# A nanobody against GP-PDE domain-containing protein

Target, GP-PDE domain-containing protein: MNRLRMTPQTARIAGHRGYSTAAPENTLAAFRMARDVGGKGVTCETDLALTKDGEMVLIHDKTVDRTTNGRGLVRNMTYSEIAQLDAGSWFDEAFAGERIPRLREALDLAEELDIIYQLELKIYDQNNIIFSKLREMIDELNCSHRLQFSSFDFVQLKAVKEAIPEVPTVGLSHSRLIEPGAVALEANMDAMNLEIQHFASGEAHQLHKDGIAVFLHVPRPELLESLKTYGIDVEAQVVSWARSLLFLPQTRSRKKNHLPTGSIL

Starting nanobody, numbered sequentially along its chain: QWQLVESGGGLVQAGGSLRLSCTASGFSYSPVMMGWYRQTAGNEREWVAFIVDEDTTYYADSVKGRFTISRDNAKNTVYLQMNSLKPEDTAVYYCATRDDEDPRYKSWGQGTPVTVSS

The two are predicted to dock like this:
Amino acid sequence: MNRLRMTPQTARIAGHRGYSTAAPENTLAAFRMARDVGGKGVTCETDLALTKDGEMVLIHDKTVDRTTNGRGLVRNMTYSEIAQLDAGSWFDEAFAGERIPRLREALDLAEELDIIYQLELKIYDQNNIIFSKLREMIDELNCSHRLQFSSFDFVQLKAVKEAIPEVPTVGLSHSRLIEPGAVALEANMDAMNLEIQHFASGEAHQLHKDGIAVFLHVPRPELLESLKTYGIDVEAQVVSWARSLLFLPQTRSRKKNHLPTGSIL
Amino acid sequence: QWQLVESGGGLVQAGGSLRLSCTASGFSYSPVMMGWYRQTAGNEREWVAFIVDEDTTYYADSVKGRFTISRDNAKNTVYLQMNSLKPEDTAVYYCATRDDEDPRYKSWGQGTPVTVSS
Repeated sequence: MNRLRMTPQTARIAGHRGYSTAAPENTLAAFRMARDVGGKGVTCETDLALTKDGEMVLIHDKTVDRTTNGRGLVRNMTYSEIAQLDAGSWFDEAFAGERIPRLREALDLAEELDIIYQLELKIYDQNNIIFSKLREMIDELNCSHRLQFSSFDFVQLKAVKEAIPEVPTVGLSHSRLIEPGAVALEANMDAMNLEIQHFASGEAHQLHKDGIAVFLHVPRPELLESLKTYGIDVEAQVVSWARSLLFLPQTRSRKKNHLPTGSIL
Repeated sequence: QWQLVESGGGLVQAGGSLRLSCTASGFSYSPVMMGWYRQTAGNEREWVAFIVDEDTTYYADSVKGRFTISRDNAKNTVYLQMNSLKPEDTAVYYCATRDDEDPRYKSWGQGTPVTVSS
């Protein structure tokens, strides 16, 4: 079995909603903290939502209730209403005044600090609107190298790869897939998420032979023991905030679907 | 839950220094983040400093340049070096860390009082 190795050149850390264990999730502060800890080119996972008036904002829940001082569904609020909310104090007074960011604001930060966002697409019934808005923003900001798109909906992933082919795509699944390489190739994915408990079955090695990158999901640091037998040694403190470890293929075996040279994916 | 024990508080003259310590226990690994807060009588606790991972630090504006937070992960201990102390720094100082699953919830120490006399 070909062992996966994590080095500064071959692996990236992905912070779940930014550095969400020490800063309020999906805020610029959480992304900045992930950059402070994870270094240049750190990946931050984040969640796309759409306001009533069509602004792309970053928030995990359908409502603002858990992570702000407000109440209501994001889709029923205008951006001007969203912009008034405090998205930091629920977490800690140290973050009072943090806001729900627009995607544009997060991309401006990424240009300044060298951050990459894995943007989870979770609005499955508005692809035409979402893809058009993403296409327009990417063209305006020339920011495709700062984005990856992820989704649990592989039909959506195939569609976004066709609409915006220059942005890497990441398949998300909690299920162990019978033929993950075939699924990834059919959807033209650049990467696939694997749960750590499935790692020992050789699926990561097979995906790499197909030129598909692997995001290994490690939900708790105590699960890292299962990786040490494969020569992977990651500090528990890193994983407790990162939740995902990116492993790039060592060789380019898929010319049309291979990740761009020098990109995070 | 994390168990936190602070030490090092006391009485000091303005312009002086103190070093606070806080030891965390309860798990086999170090907390991701440890921080210091302080509270004066009749007021809410205010944030002072965080340390994240080994050496990434953040400070409230009121203490920046005078206080230094550090940690020794082998001992699960965080330190707050307080220099150039002012009477306004008089407070009970609390160590805190965050729950790994819901970071809104904090584990707190019992506090260590610091008095800075003029």

All structures and effects of sequence changes were computed rather than measured.

## CDR2 and CDR3

If D53F/P103V were made, binding would probably be unchanged. In CDR2, F53 kept target Q237 and traded target V37 for E235, while binder E54 gained hydrogen bonds to target Y19 and W241. Binder V52 and T56 each lost some packing, perhaps offsetting this. In CDR3, valine lay against target T21 and F91 as proline had. The starting design remained the running best.

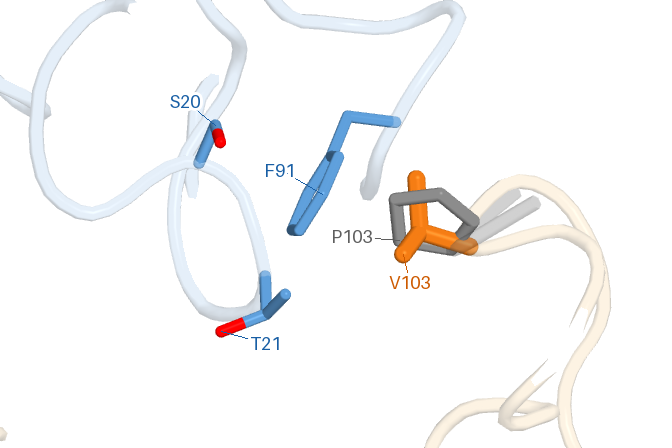
P103V beside target S20, T21 and F91, with the old side chain gray, the new one orange and target residues blue. These views use one predicted model apiece and draw its polar contacts as dashes; the text counts only contacts that most of the models share.

Variant T57A was predicted to preserve affinity. Neither side chain at this CDR2 position made lasting contact with the target, and the swap was set aside.

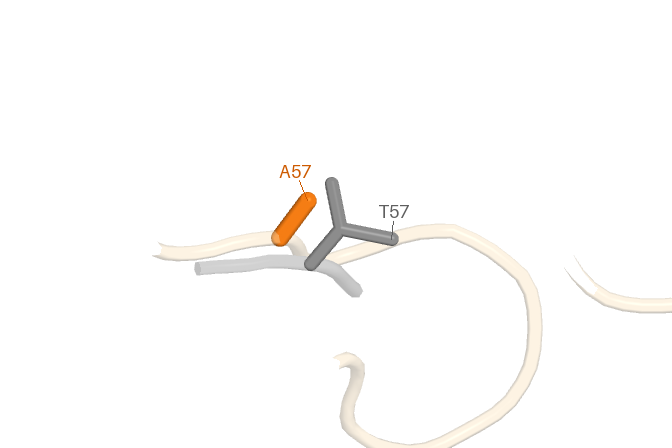
T57A, with no target residue near enough to draw.

F50K/T56I/R98Q/K106Y on the binder: predicted binding far down against the running best. No reliable complex emerged. Binder F50 and T56 had rested on target F95 and V37, while R98 and K106 both formed salt bridges with target D92. Removing both positive charges, or putting lysine into an aromatic contact, could have been responsible.

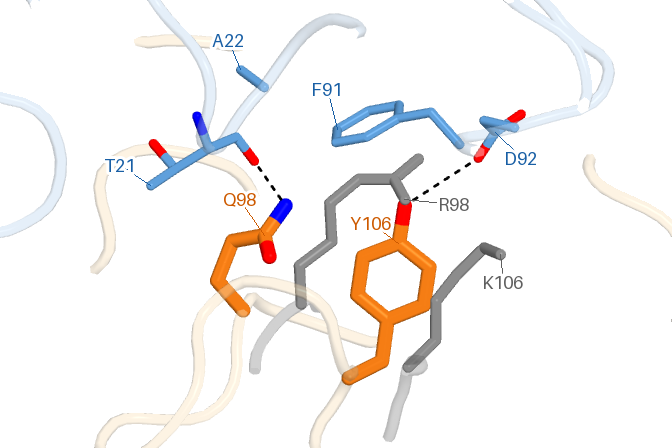
R98Q/K106Y near target T21, A22, F91 and D92.

Computed for D100P/E101Y: tighter binding. Neither acidic CDR3 residue had engaged the target steadily. Y101 now reached target R220 and P221 and hydrogen-bonded to E222, while P100 grazed target T21 and R243. Tyrosine's ring and hydroxyl suited this new patch, though proline may also have helped by stiffening the loop. Both swaps were carried forward.

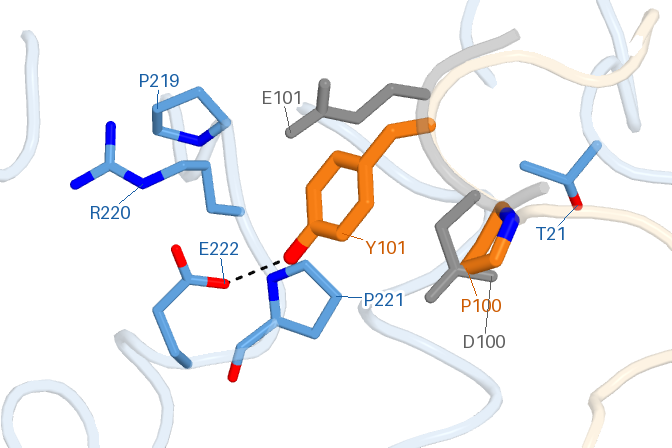
D100P/E101Y with target T21, R220, P221 and E222.

## The target's D36 helix and D92 loop

With T56M/Y58I/P103T/K106H in place, modelled binding was far weaker than for the running best. The candidate could not be placed with confidence. In CDR2, Y58 had leaned on target M33 and hydrogen-bonded to D36, a bond isoleucine cannot make. Histidine, usually uncharged, was also an unlikely substitute for the salt bridge from binder K106 to target D92.

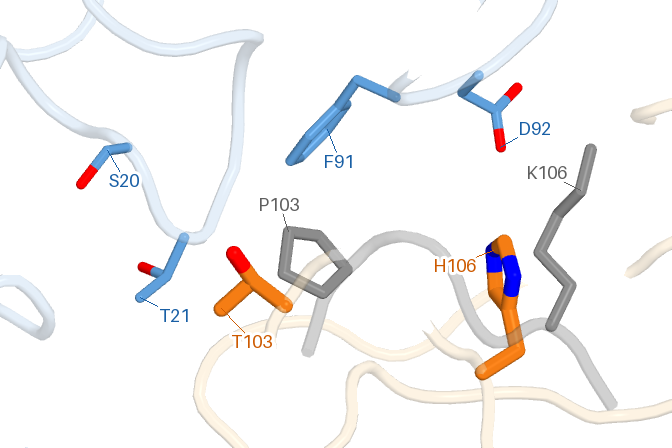
P103T/K106H near target S20, T21, F91 and D92.

If Y58E alone were made, binding would probably be severely compromised. There was no dependable pose, but this single swap showed that the position mattered. Glutamate removed the ring that had covered target M33 and would bring a negative charge beside target D36, plausibly turning a hydrogen bond into repulsion.

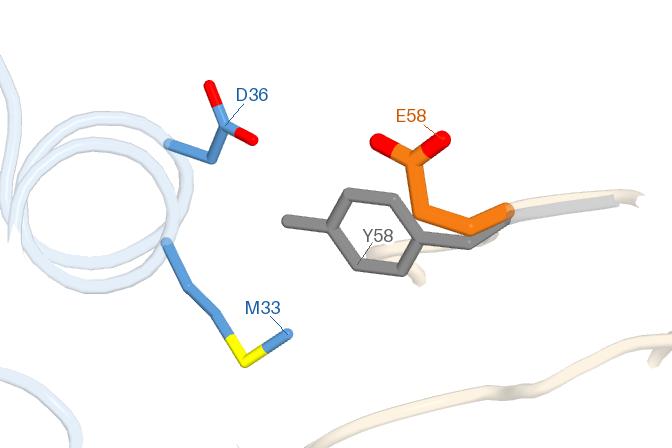
Y58E laid onto the earlier design's pose, beside target M33 and D36.

Variant E54R/R98T was predicted to leave affinity about level and was not kept. CDR2 position 54 went from brushing target Q237 to a salt bridge with E235. Position 98 gave up target F91 and D92 for a hydrogen bond to the T21 backbone, while binder K106 took over bonding to the F91 backbone. Arginine's salt bridge therefore seemed dispensable, at least when other contacts compensated.

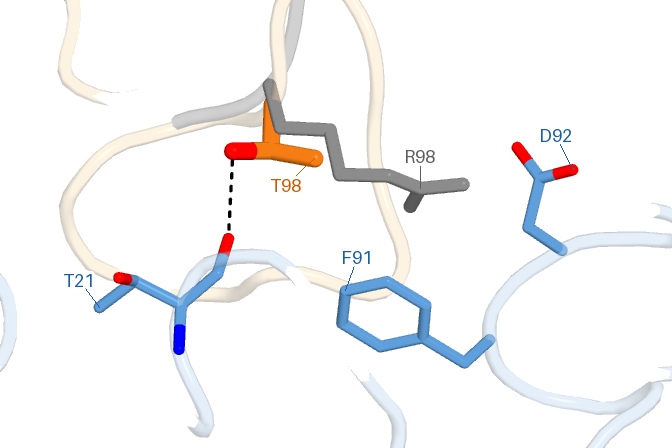
R98T with target T21, F91 and D92.

Y58W/R98M on the binder: expected binding sharply down, with no credible bound arrangement. Tryptophan is aromatic but bulkier than tyrosine and lacks the hydroxyl suited to target D36. Methionine could not reproduce arginine's polar bonds to target F91 and D92. Either swap may have caused the drop.

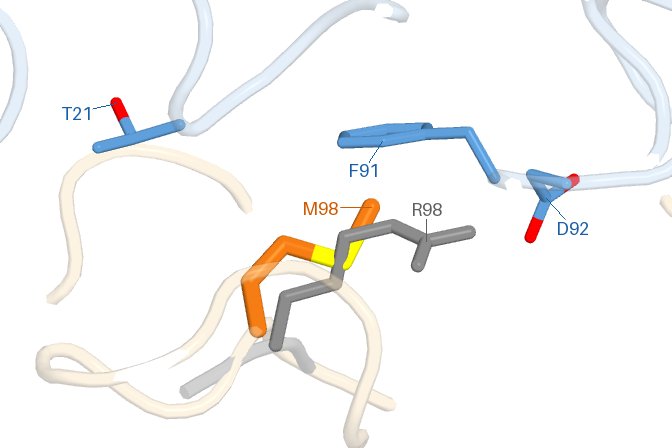
R98M near target T21, F91 and D92.

Computed for D55G/K106L: much weaker binding. CDR2 position 55 had no steady target contact before or after. L106 only skimmed target D92, where lysine had formed a salt bridge, and the backbone hydrogen bond from binder E46 to target E93 disappeared. The lost charge pair was the likelier cause, although it was not tested alone.

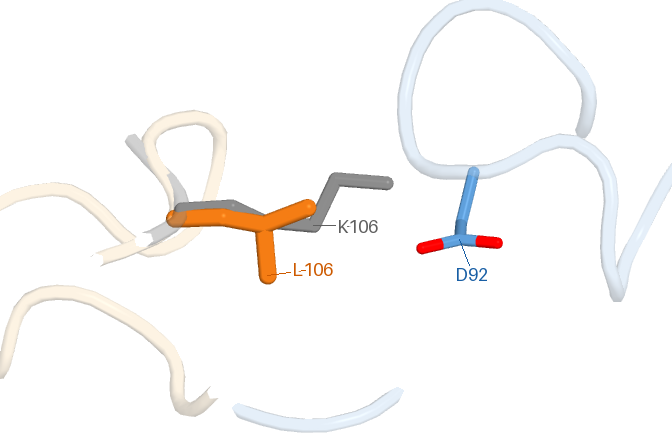
K106L beside target D92.

## Around target Y19, F91 and F95

With F50R/D53Y/R98N/K106Y in place, predicted binding was far weaker than for the running best, and the pose was uncertain. Binder D53 had made only glancing contacts, but F50 had sat against target A94 and F95, a nonpolar surface probably ill suited to arginine. Target D92 also lost both of its positive partners.

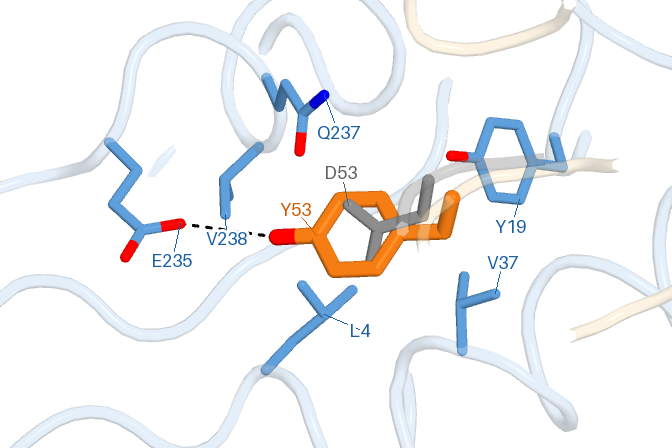
D53Y among target Y19, V37, E235 and Q237.

If V32Y/F50M/R98Y/Y101L were made, binding would probably suffer greatly. The swaps removed the binder's rings facing target F95 and P221, and added rings at position 98 and at CDR1 position 32, near target Y19. Lost packing and crowding were both possible, but no trustworthy pose distinguished them.

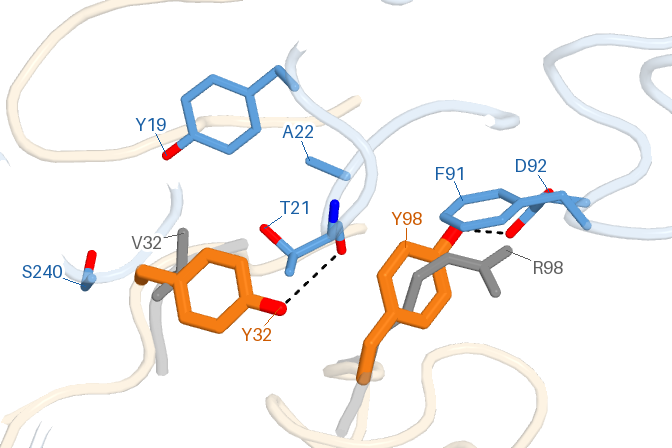
V32Y/R98Y near target Y19, T21, F91, D92 and S240.

Variant V52G was predicted to lower affinity steeply and gave no convincing complex. This CDR2 valine had nestled among target Y19, A22 and M33. Glycine probably left a gap there and may also have loosened the loop.

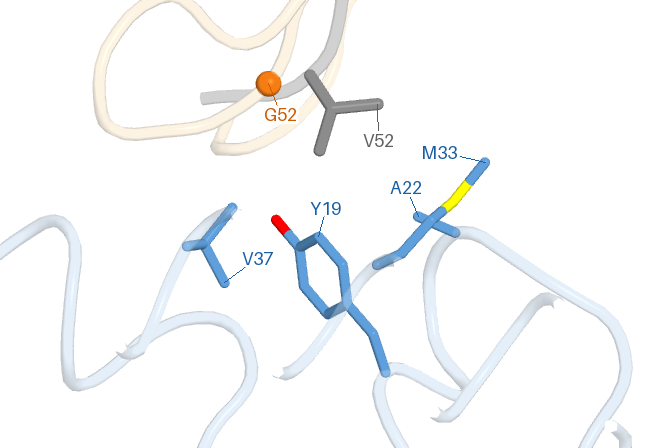
V52G with target Y19, A22, M33 and V37.

D53I/D55G/T56V/R98K on the binder: predicted binding up against the running best. V56 kept target V37 and added D36, I53 touched the target only lightly, and G55 made no steady contact. K98 held the packing and backbone hydrogen bond at target F91 without the D92 salt bridge. Binder E54 gained a hydrogen bond and packing with target Y19, and binder V32 met target S240, though V52 left target A22. A less acidic, more hydrophobic CDR2 may have suited the helix around D36. No swap could be credited alone, and all four were carried forward.

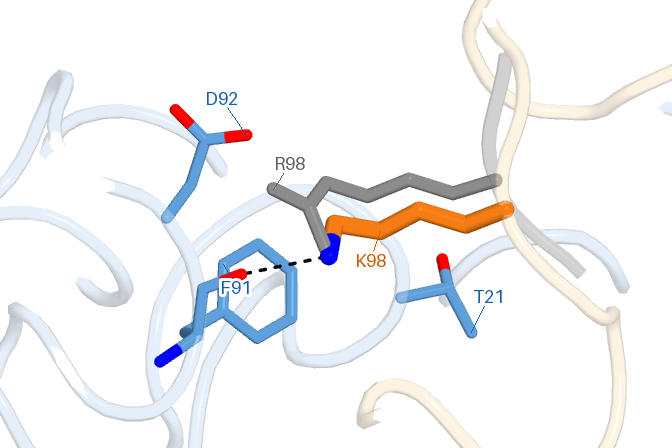
R98K beside target T21, F91 and D92.

## CDR2 and its neighbouring loops

Computed for T57A on this new background: tighter binding. Position 57 still had no steady target contact, and binder Y101 lost its packing against target R220, so the contacts did not explain the gain. The swap was kept. Its earlier neutral result suggested that the effect depended on the surrounding sequence.

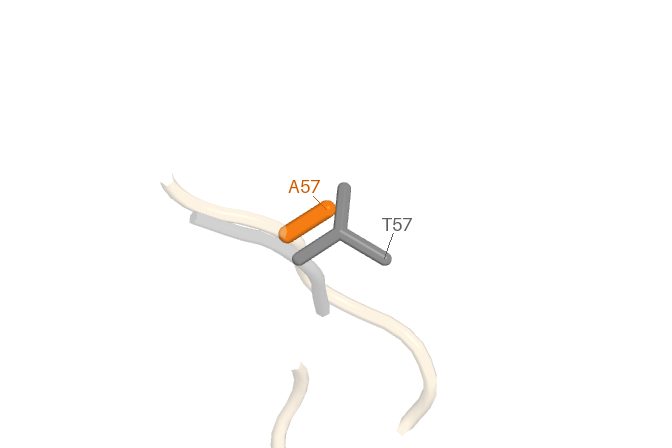
T57A, with no target residue within drawing range.

With V32M/K98L in place, expected binding was much weaker than for the running best. Binder position 32 shifted from target Y19 to S240. L98 still lay against target F91 but could not hydrogen-bond to its backbone. Either loss might have mattered, and a regained backbone bond from binder W47 to target E93 did not make up the difference.

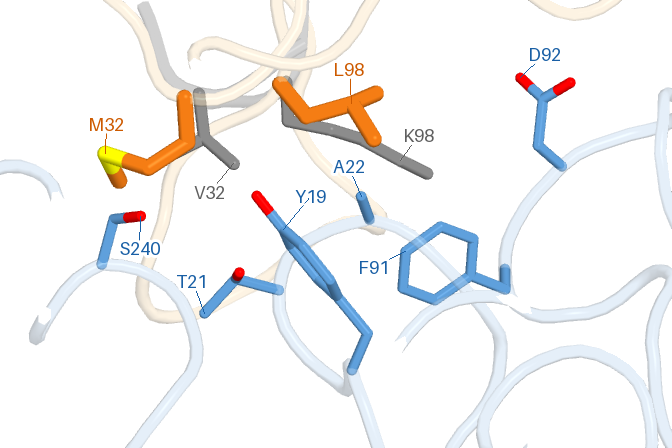
V32M/K98L near target Y19, F91, D92 and S240.

If V56H/Y58V/K98Y/K106I were made, binding would probably be badly compromised. The binder found no well-defined position. The swaps altered both CDR2 side chains facing target D36 and removed the lysine that by then bridged to target D92 and E93. The result was consistent with the earlier changes at binder positions 58 and 106.

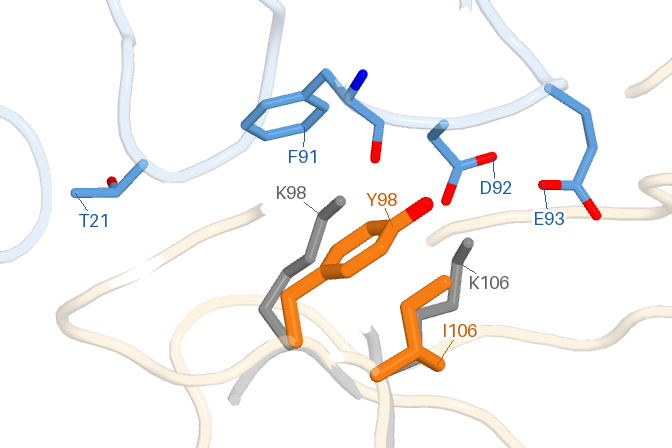
K98Y/K106I laid onto the earlier design's pose, near target T21, F91, D92 and E93.

Variant M33F/F50Y/K98Y/P103L was predicted to reduce affinity greatly. Binder F33 still met target A22, and Y50 kept target M33 and F95 while losing A94. Y98 retained its hold on target F91 and added a hydrogen bond to D92, and L103 added target T21. These modest contact changes did not account for so large a fall.

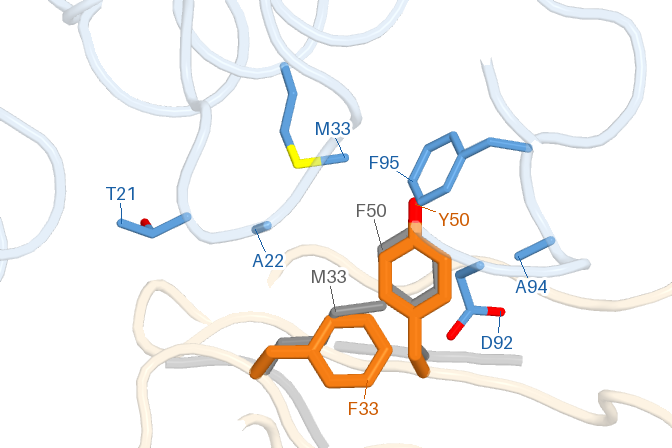
M33F/F50Y with target A22, M33, A94 and F95.

## The whole interface

The overall best design carried D53I/D55G/T56V/T57A/R98K/D100P/E101Y and was predicted to bind far better than the start, with a confidently modelled interface.

Final nanobody: QWQLVESGGGLVQAGGSLRLSCTASGFSYSPVMMGWYRQTAGNEREWVAFIVIEGVAYYADSVKGRFTISRDNAKNTVYLQMNSLKPEDTAVYYCATKDPYDPRYKSWGQGTPVTVSS

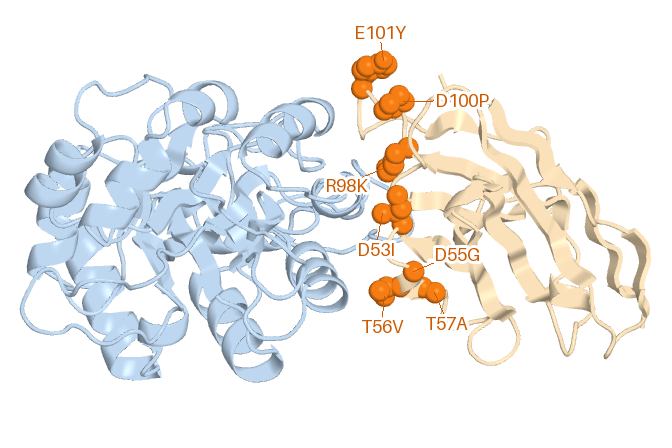
The final complex, with the target pale blue, the binder pale orange and side chains that differ from the start as orange spheres.

The predictions favored a binder that covered the target's nonpolar surface and satisfied the acids beside it. In CDR2, that meant phenylalanine at 50 against target M33, A94 and F95, a compact hydrophobic side chain at 52 against Y19, and tyrosine at 58 to span M33 and D36. Binder V56 added packing on that helix, and E54 hydrogen-bonded to target Y19 and S240.

Along the target loop from W90 to A94, the favored binder offered a positive K106 to D92 and E93, supported by framework Y37 and W47, with P103 and R104 against target F91 and W90. Position 98 accepted arginine, lysine or threonine, each donating a hydrogen bond to the target backbone, although that bond did not rescue a candidate with tyrosine there. Gains came with grouped swaps that replaced loosely engaged acidic residues in CDR2 and CDR3, and with alanine at 57 once those were present.

The clearest things to avoid were glycine at binder position 52 and an acid at 58. Every candidate that replaced F50 or K106, or enlarged V32, was also predicted to bind far more weakly, though always in company with other swaps.